# Designing a minibinder against a DUF3016 domain-containing protein

The target was a DUF3016 domain-containing protein from Gammaproteobacteria, and the sequence used may represent just one domain of it.

Target sequence: MRNSILAMTLLAWSGLSVAAAELTLNFDDPKGFTDVRPTNDTRSRYSERVVAAFTDSFNELAAEMPAGYTWQVTVTDIDLAGDVDYFAGPAGQALRIVKDIHSPAIRFTHQLLDASGQTVLSGEVKERDMGFLQRLGRANSRKEFEFEHKMLEDWFNKTVKPALND

Starting binder, 88 residues: MITFEEFIEKNKEALKDLSPEEREEFLKKLKPAFDAVIYYIKKKGLEGSNPVLANSPSDSSYGSEKDLSPKPIIIYFDNIGIQIYLNQ

Predicted structure:
Amino acid sequence: MRNSILAMTLLAWSGLSVAAAELTLNFDDPKGFTDVRPTNDTRSRYSERVVAAFTDSFNELAAEMPAGYTWQVTVTDIDLAGDVDYFAGPAGQALRIVKDIHSPAIRFTHQLLDASGQTVLSGEVKERDMGFLQRLGRANSRKEFEFEHKMLEDWFNKTVKPALND
Amino acid sequence: MITFEEFIEKNKEALKDLSPEEREEFLKKLKPAFDAVIYYIKKKGLEGSNPVLANSPSDSSYGSEKDLSPKPIIIYFDNIGIQIYLNQ
């Protein structure tokens, strides 16, 4: 039995190319990360939302890199901003409490290759945004996990962007 | 301790872009979240500041009658935030 795949047709040359590194992203057992703890969801569903949010963040960063670059990332730990107080609410419901001592953190290994296959950056990244409450941006206040995105964006601007220019 | 009405007045700029219907629906959902925050603040002995609504309610998810992809709000007392989902 044979399936027919009718391809679409069209390419517009129009210069709508998007600079983007090819990202390969893996999460090493996200349910076991330091703090991926739900207050309003199952652990499984919440882990999926966290993985999706971080995937979006890494894709946005990869899109800022030149085409032909390859970026391999393995996330090994996430500590979300805040801390869960399991008996905080009036009905005994859990609340995530966000204090300056509850800074977000991520641990990942990565390798970034340029278009010729040469290593630009590699190694383990251990990033914690200790100033996260001073950097709350209204432009991104609509997103769940905004603190974590800002943490990654700041790291990228300080570490990856300079390496792209060198 | 600040009342809900006082909280809304102090944060009215964040509400300015809502229609009367959107505002009424948002406030109806916000009241239980505010009460939970006040309960937590009193329980922990953390009273003493005016709470601030950190998220703009002009985000369409706050005005929705049904939200299958929940988005949290954060209410801050000084540098202590309490994250709440309105559809809990």
């Amino acid at each position: 039995m044979r399936n027919s795949i009718l391809a679409m047709t069209l390419l517009a040359w129009s210069g709508l190319s998007v600079a983007a590194a090819e990202l390969t992203l893996n999460f090493d057992d996200p349910k076991g990360f330091t703090d991926v703890r739900p207050t309003n969801d199952t652990r499984s569903r919440y882990s999926e939302r966290v993985v999706a949010a971080f995937t979006d963040s890494f894709n946005e960063l990869a899109a800022e890199m030149p085409a032909g670059y390859t970026w391999q990332v393995t996330v090994t730990d996430i500590d979300l901003a805040g801390d869960v107080d399991y008996f905080a609410g009036p009905a005994g419901q859990a609340l995530r409490i966000v204090k300056d001592i509850h800074s977000p953190a991520i641990r990942f290994t990565h390798q970034l290759l340029d278009a010729s296959g040469q290593t630009v950056l590699s190694g383990e990244v251990k990033e914690r945004d200790m100033g996260f409450l001073q950097r709350l941006g209204r432009a991104n206040s609509r997103k769940e996990f905004e603190f974590e995105h800002k943490m990654l964006e700041d790291w990228f601007n300080k570490t990856v962007k300079p390496a792209l220019n060198d | 301790m600040i009342t809900f009405e006082e909280f809304i007045e102090k944060n009215k700029e964040a509400l300015k872009d809502l229609s009367p219907e959107e505002r009424e629906e948002f406030l109806k959902k916000l009241k239980p979240a505010f009460d939970a925050v006040i309960y937590y603040i009193k329980k922990k002995g953390l009273e003493g500041s005016n709470p601030v609504l950190a998220n703009s309610p002009s985000d369409s998810s706050y005005g929705s009658e049904k939200d299958l992809s929940p988005k949290p709000i954060i209410i801050y007392f000084d540098n202590i935030g309490i994250q709440i989902y309105l559809n809990q």

The site centred on a target strand running from L95 to V98, which paired with the binder's second strand. The target loop from F87 to P90 met the binder's second helix, while target N40 and the stretch from S141 to F147 mostly faced binder loops. All structures and binding effects described here were predicted by computation, not measured.

Each round made one or more swaps in the running best, the top-ranked binder up to that point.

## Round 1: Y40L

The swap Y40L, in the binder's second helix, ranked worse than the starting design. The tyrosine had rested against target A88 and I97, whereas leucine reached only A88. The shorter side chain probably could not span the gap between the target's loop and strand. Y40 was retained.

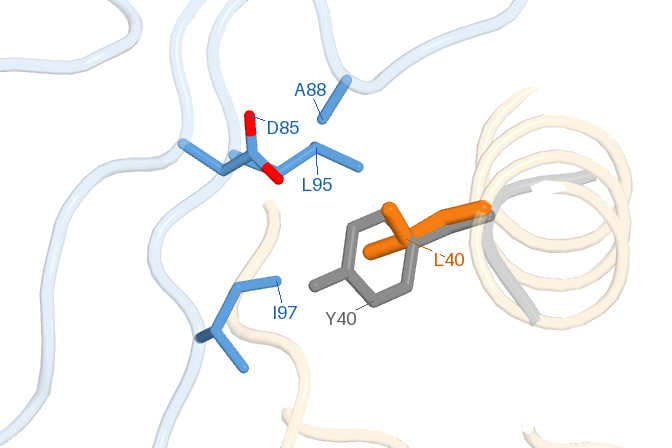
Y40L, with the old side chain in gray, the new one in orange, and target D85, A88, L95 and I97 in blue. Here and below, any dashes link polar atoms that lie close in one sampled model; the discussion ignores those that don't recur across predictions.

## Round 2: A54F

In a binder loop, A54F brought a predicted gain. Alanine had only grazed target S141, and phenylalanine found no consistent partner on the target, so the contacts did not explain the result. A larger residue may have changed the shapes the loop preferred. The variant became the running best.

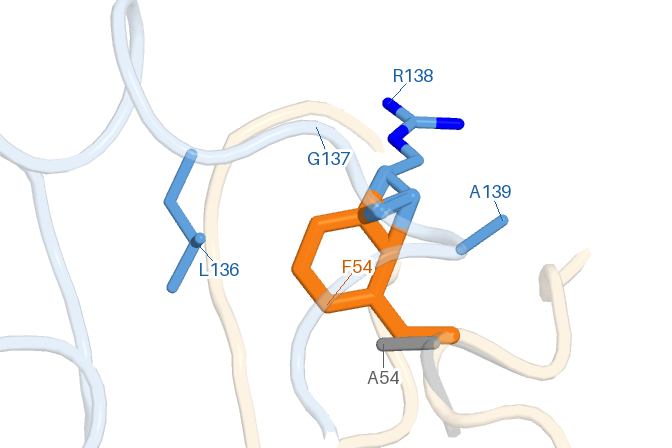
A54F beside target L136, G137, R138 and A139.

## Round 3: Y39F

Y39F, in the second helix, left the ranking essentially unchanged. Both rings lay against target G89 and P90. Glycine and proline offer an aromatic ring a compact surface to rest on, and the tyrosine hydroxyl apparently added little. The swap was not kept.

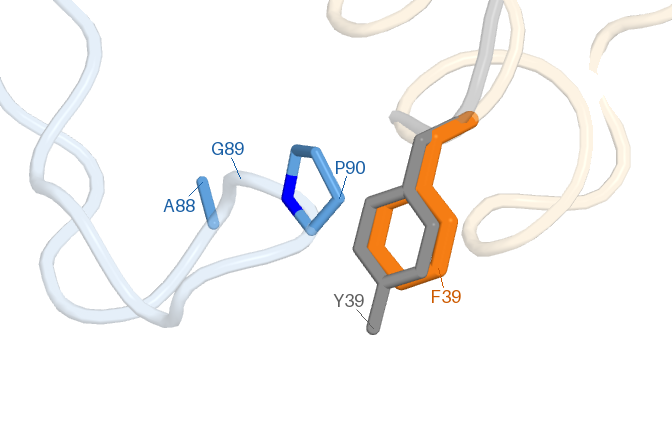
Y39F with target A88, G89 and P90.

## Round 4: Y40D

A large predicted loss followed Y40D in the second helix. In the running best, the tyrosine hydrogen-bonded to target D85 and contacted A88, L95 and I97. The aspartate variant could not be placed reliably on the target, so its contacts were unknown. Removing the ring probably sacrificed hydrophobic packing, and a negative charge near target D85 may have added repulsion. Y40 stayed.

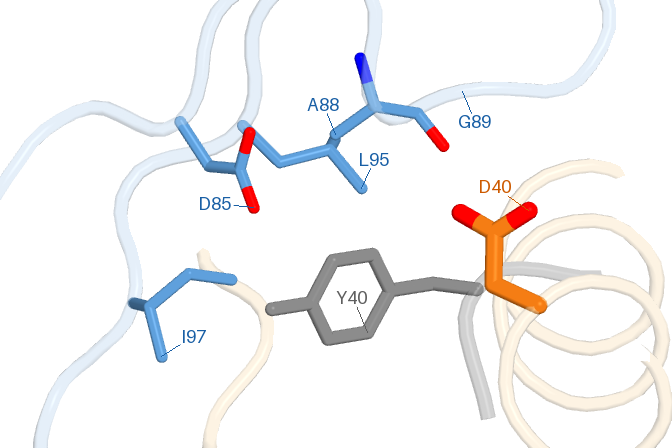
Y40D, with the variant overlaid on the earlier design's pose, near target D85, A88, G89, L95 and I97.

## Round 5: S60Y and Q88T

With S60Y in a loop and Q88T at the binder's C-terminus, the design ranked about level with the running best. Neither residue at binder position 60 engaged the target consistently, and threonine only brushed target N40, where glutamine had made fuller contact. Elsewhere, binder F54 gained contact with target F147. The swaps could have been individually neutral or could have offset each other, and neither was carried forward.

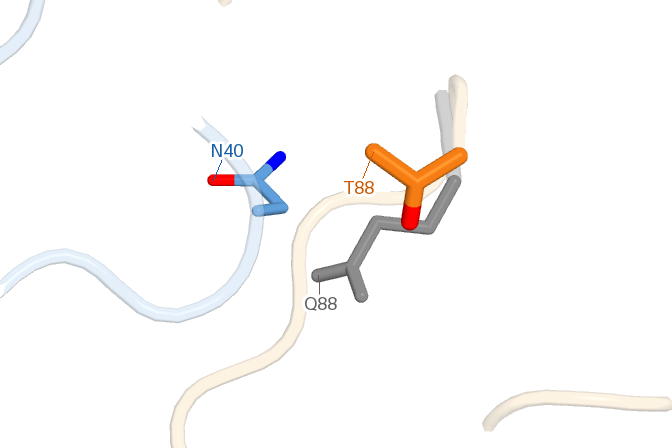
Q88T next to target N40.

## Round 6: S56N

The loop swap S56N made no appreciable difference to the ranking. Serine had lightly touched target A139, and asparagine made similarly faint contact with N140 and S141. Both polar side chains seemed too peripheral to contribute much. The running best kept S56.

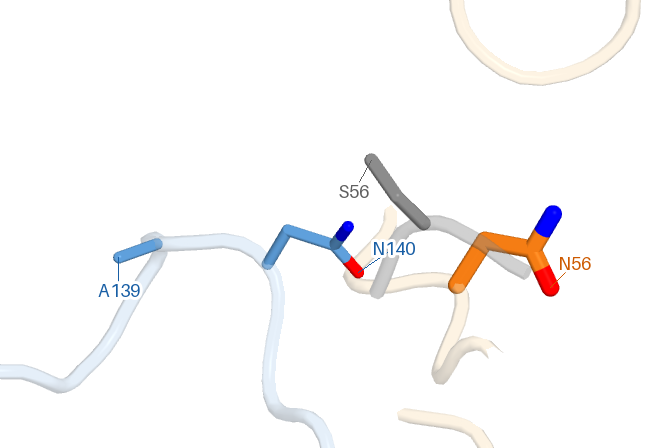
S56N alongside target A139 and N140.

## Round 7: Y85F

Y85F, in the loop after the binder's second strand, produced a predicted loss. Phenylalanine still lay against target N40 and E144, but the hydrogen bond to E144 disappeared. Since the two side chains differ only by a hydroxyl, that bond was the likely reason for the preference. Y85 was retained, its hydroxyl apparently more useful than that of binder Y39.

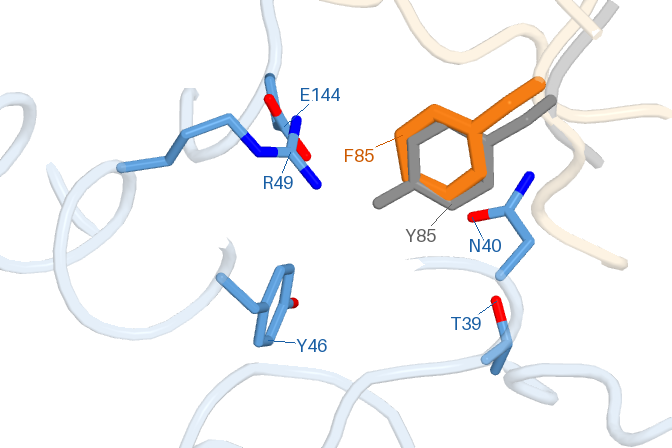
Y85F among target T39, N40, Y46, R49 and E144.

## Round 8: Y76N and Q83E

Together, Y76N in the first strand and Q83E in the second ranked far worse. Asparagine lost the tyrosine's marginal contacts with target L133 and F147. Glutamate preserved the glutamine's backbone hydrogen bond and packing with target R96, and also reached V98. The binder shifted on the target, and its Y40 lost contact with target L95.

Either the smaller residue in the first strand or the new charge in the second could have disturbed the fit, and this round could not separate them. Both swaps were dropped.

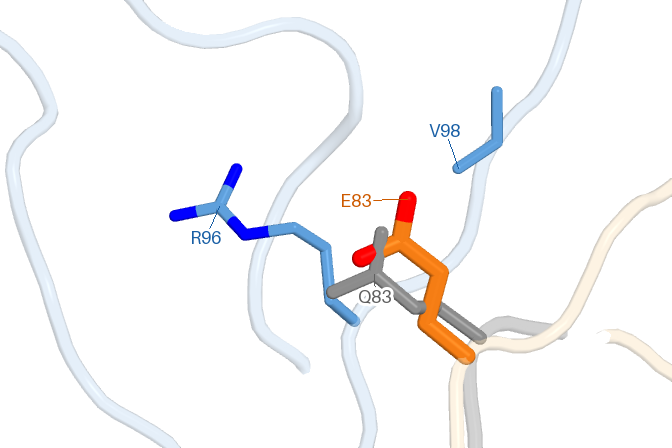
Q83E with target R96 and V98.

## Round 9: S60K

Neither a predicted gain nor a loss came from the loop swap S60K. Lysine, like serine, formed no lasting contact with the target, so its charge presumably had little to act on. S60 remained in place.

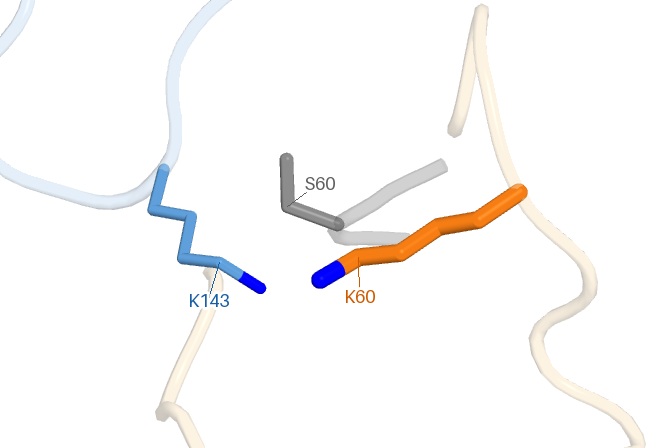
S60K near target K143, with the old binder overlaid on the new pose.

## Round 10: Y40E

Back in the second helix, Y40E ranked worse. Glutamate kept contact with target A88 and hydrogen-bonded to the backbone of G89, but lost the tyrosine's contacts with L95 and I97. The hydrogen bond to target D85 gave way to two negative charges close together, and binder A36 came away from target P90.

Leucine, aspartate and glutamate had all fallen short of tyrosine, suggesting that this position suited a large, uncharged ring. Glutamate's extra reach may explain why it cost less than aspartate. The swap was discarded.

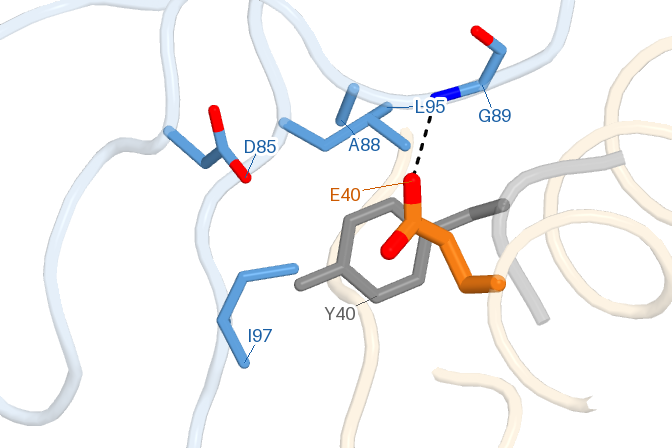
Y40E among target D85, A88, G89, L95 and I97.

## Round 11: F54Q

The ranking held about steady with the loop swap F54Q. Glutamine skimmed target L136 and G137, while phenylalanine had lacked a regular partner. The earlier predicted gain over alanine therefore seemed not to require an aromatic ring, and may have reflected side-chain size. F54 stayed in the running best.

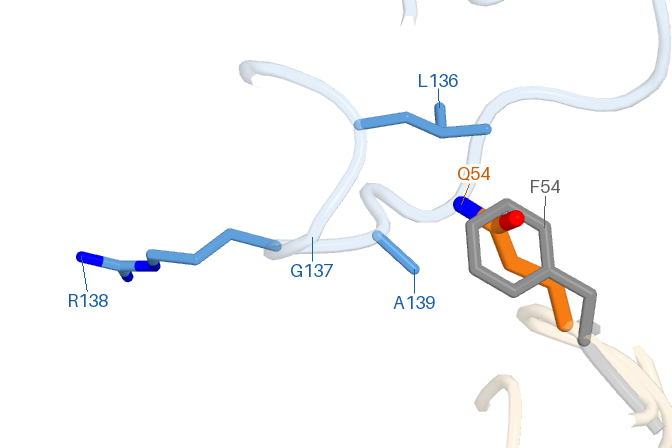
F54Q beside target L136, G137, R138 and A139.

## Round 12: Q83D

Q83D, in the second strand, ranked better. Aspartate kept the backbone hydrogen bond to target R96, gave up the glutamine's packing against that residue, and formed a salt bridge with target R142. The binder shifted, bringing its F54 against target N140 and S141 and into a backbone hydrogen bond with R142. In exchange, binder A36 lost contact with target P90, binder Y40 left target L95, and binder K44 lost its salt bridge to target D85.

The new interactions around target R142 apparently outweighed those surrendered by the helix. Glutamate had not formed this salt bridge in round 8, so side-chain length may have mattered, although Y76N clouded that comparison. Q83D joined A54F in the running best.

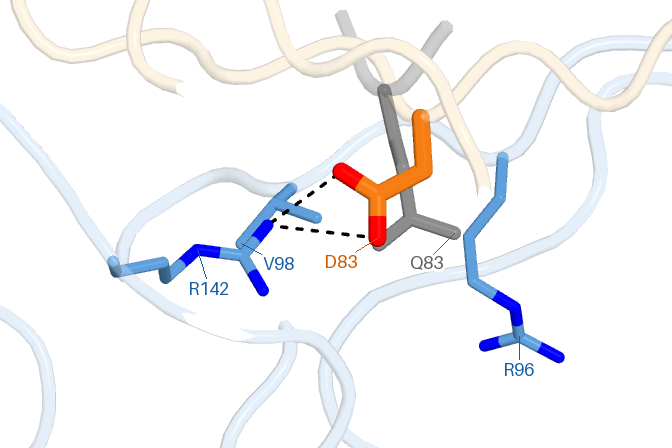
Q83D with target R96, V98 and R142.

## Round 13: L68W

The loop swap L68W led to a large predicted loss. Neither leucine nor tryptophan was in sustained contact with the target, yet the binder moved. Its F54 lost contact with target S141 and the backbone bond to R142, and its Y76 separated from target L136. Binder A36 now met target Q93, while binder N55 contacted target S141 and hydrogen-bonded to the backbone of R142.

The effect was probably indirect, with the loop as it stood accommodating the bulky ring poorly. The running best was unchanged.

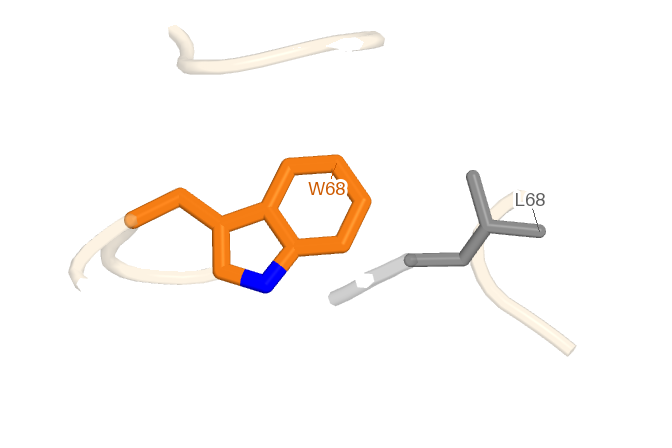
L68W, with the old binder overlaid on the new pose and no target residue near enough to draw.

## Round 14: L68W and S69P

Combining the adjacent loop swaps L68W and S69P gave a predicted gain. Binder position 68 still had no regular target partner, and proline lost the serine's faint contact with target R49. The new interactions arose elsewhere: binder D67 formed a salt bridge with target R49, the backbone of binder K71 hydrogen-bonded to the same arginine, and binder Y76 settled against target R142.

This variant differed from that of round 13 only by S69P, so proline reversed the outcome when tryptophan was present. It may have done so by restricting the backbone to a shape that accommodated the ring and presented neighbouring residues to the target. S69P was never tried alone, which left the value of tryptophan unknown. Both swaps entered the running best.

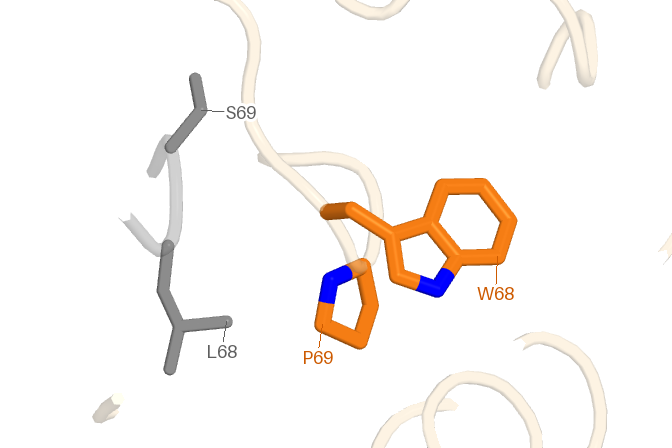
S69P and L68W, with the old binder overlaid on the new pose and no target residue within drawing range.

## Round 15: I82W

With I82W in the second strand, the design ranked far worse. Isoleucine had nestled against target L95 and I97. Tryptophan made no dependable contact, and the binder adopted a different pose. The ring was probably too bulky for the hydrophobic space beside the paired strands. I82 was retained.

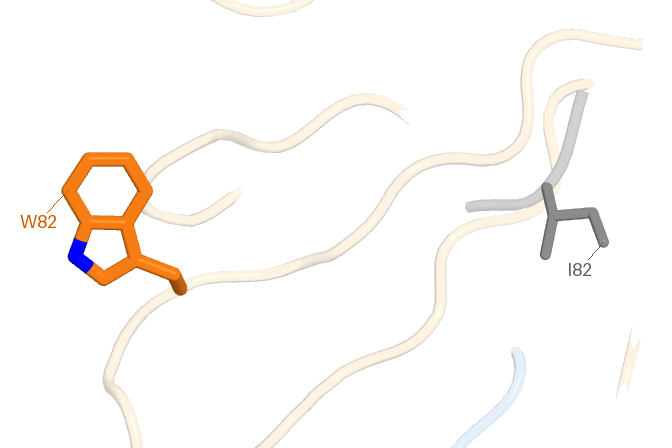
I82W, with the old binder overlaid on the new pose and no target residue close enough to show.

## The final design

The best design overall came from round 14 and carried A54F, L68W, S69P and Q83D. It ranked far better than the starting binder, and its interface was predicted with confidence.

Final sequence: MITFEEFIEKNKEALKDLSPEEREEFLKKLKPAFDAVIYYIKKKGLEGSNPVLFNSPSDSSYGSEKDWPPKPIIIYFDNIGIDIYLNQ

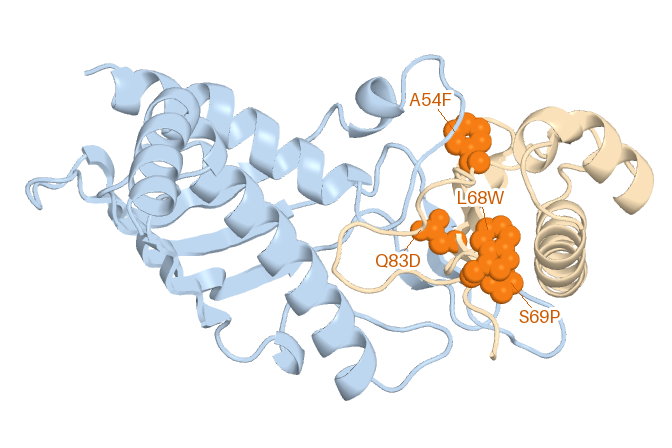
The whole final complex, with the target in pale blue, the binder in pale orange, and side chains that differ from the start as orange spheres.

## What this target wants from a binder

The predictions favored a binder strand paired with the target's, held by backbone hydrogen bonds from binder G81 and D83 to target V98 and R96. Along it, they preferred a compact hydrophobic isoleucine at position 82, against target L95 and I97, and a short acidic aspartate at 83, facing target R142.

Aromatic residues supported this pairing. Tyrosine was preferred at binder position 40, against target A88 and I97, and at 85, where its hydroxyl could bond to target E144. Either tyrosine or phenylalanine served at 39. At 54, phenylalanine ranked above alanine, and glutamine did about as well when tried.

In the final model, binder D59 to Y62 ran along the target loop around K143 and E144, binder Y76 lay against target L136 and R142, and the acidic binder residues E65 and D67 paired with target R49, though their separate contributions were not established.

The predictions argued against leucine or an acid at binder position 40, tryptophan at 82, removal of the hydroxyl at 85, and Y76N combined with Q83E. They favored tryptophan at 68 only with proline beside it at 69.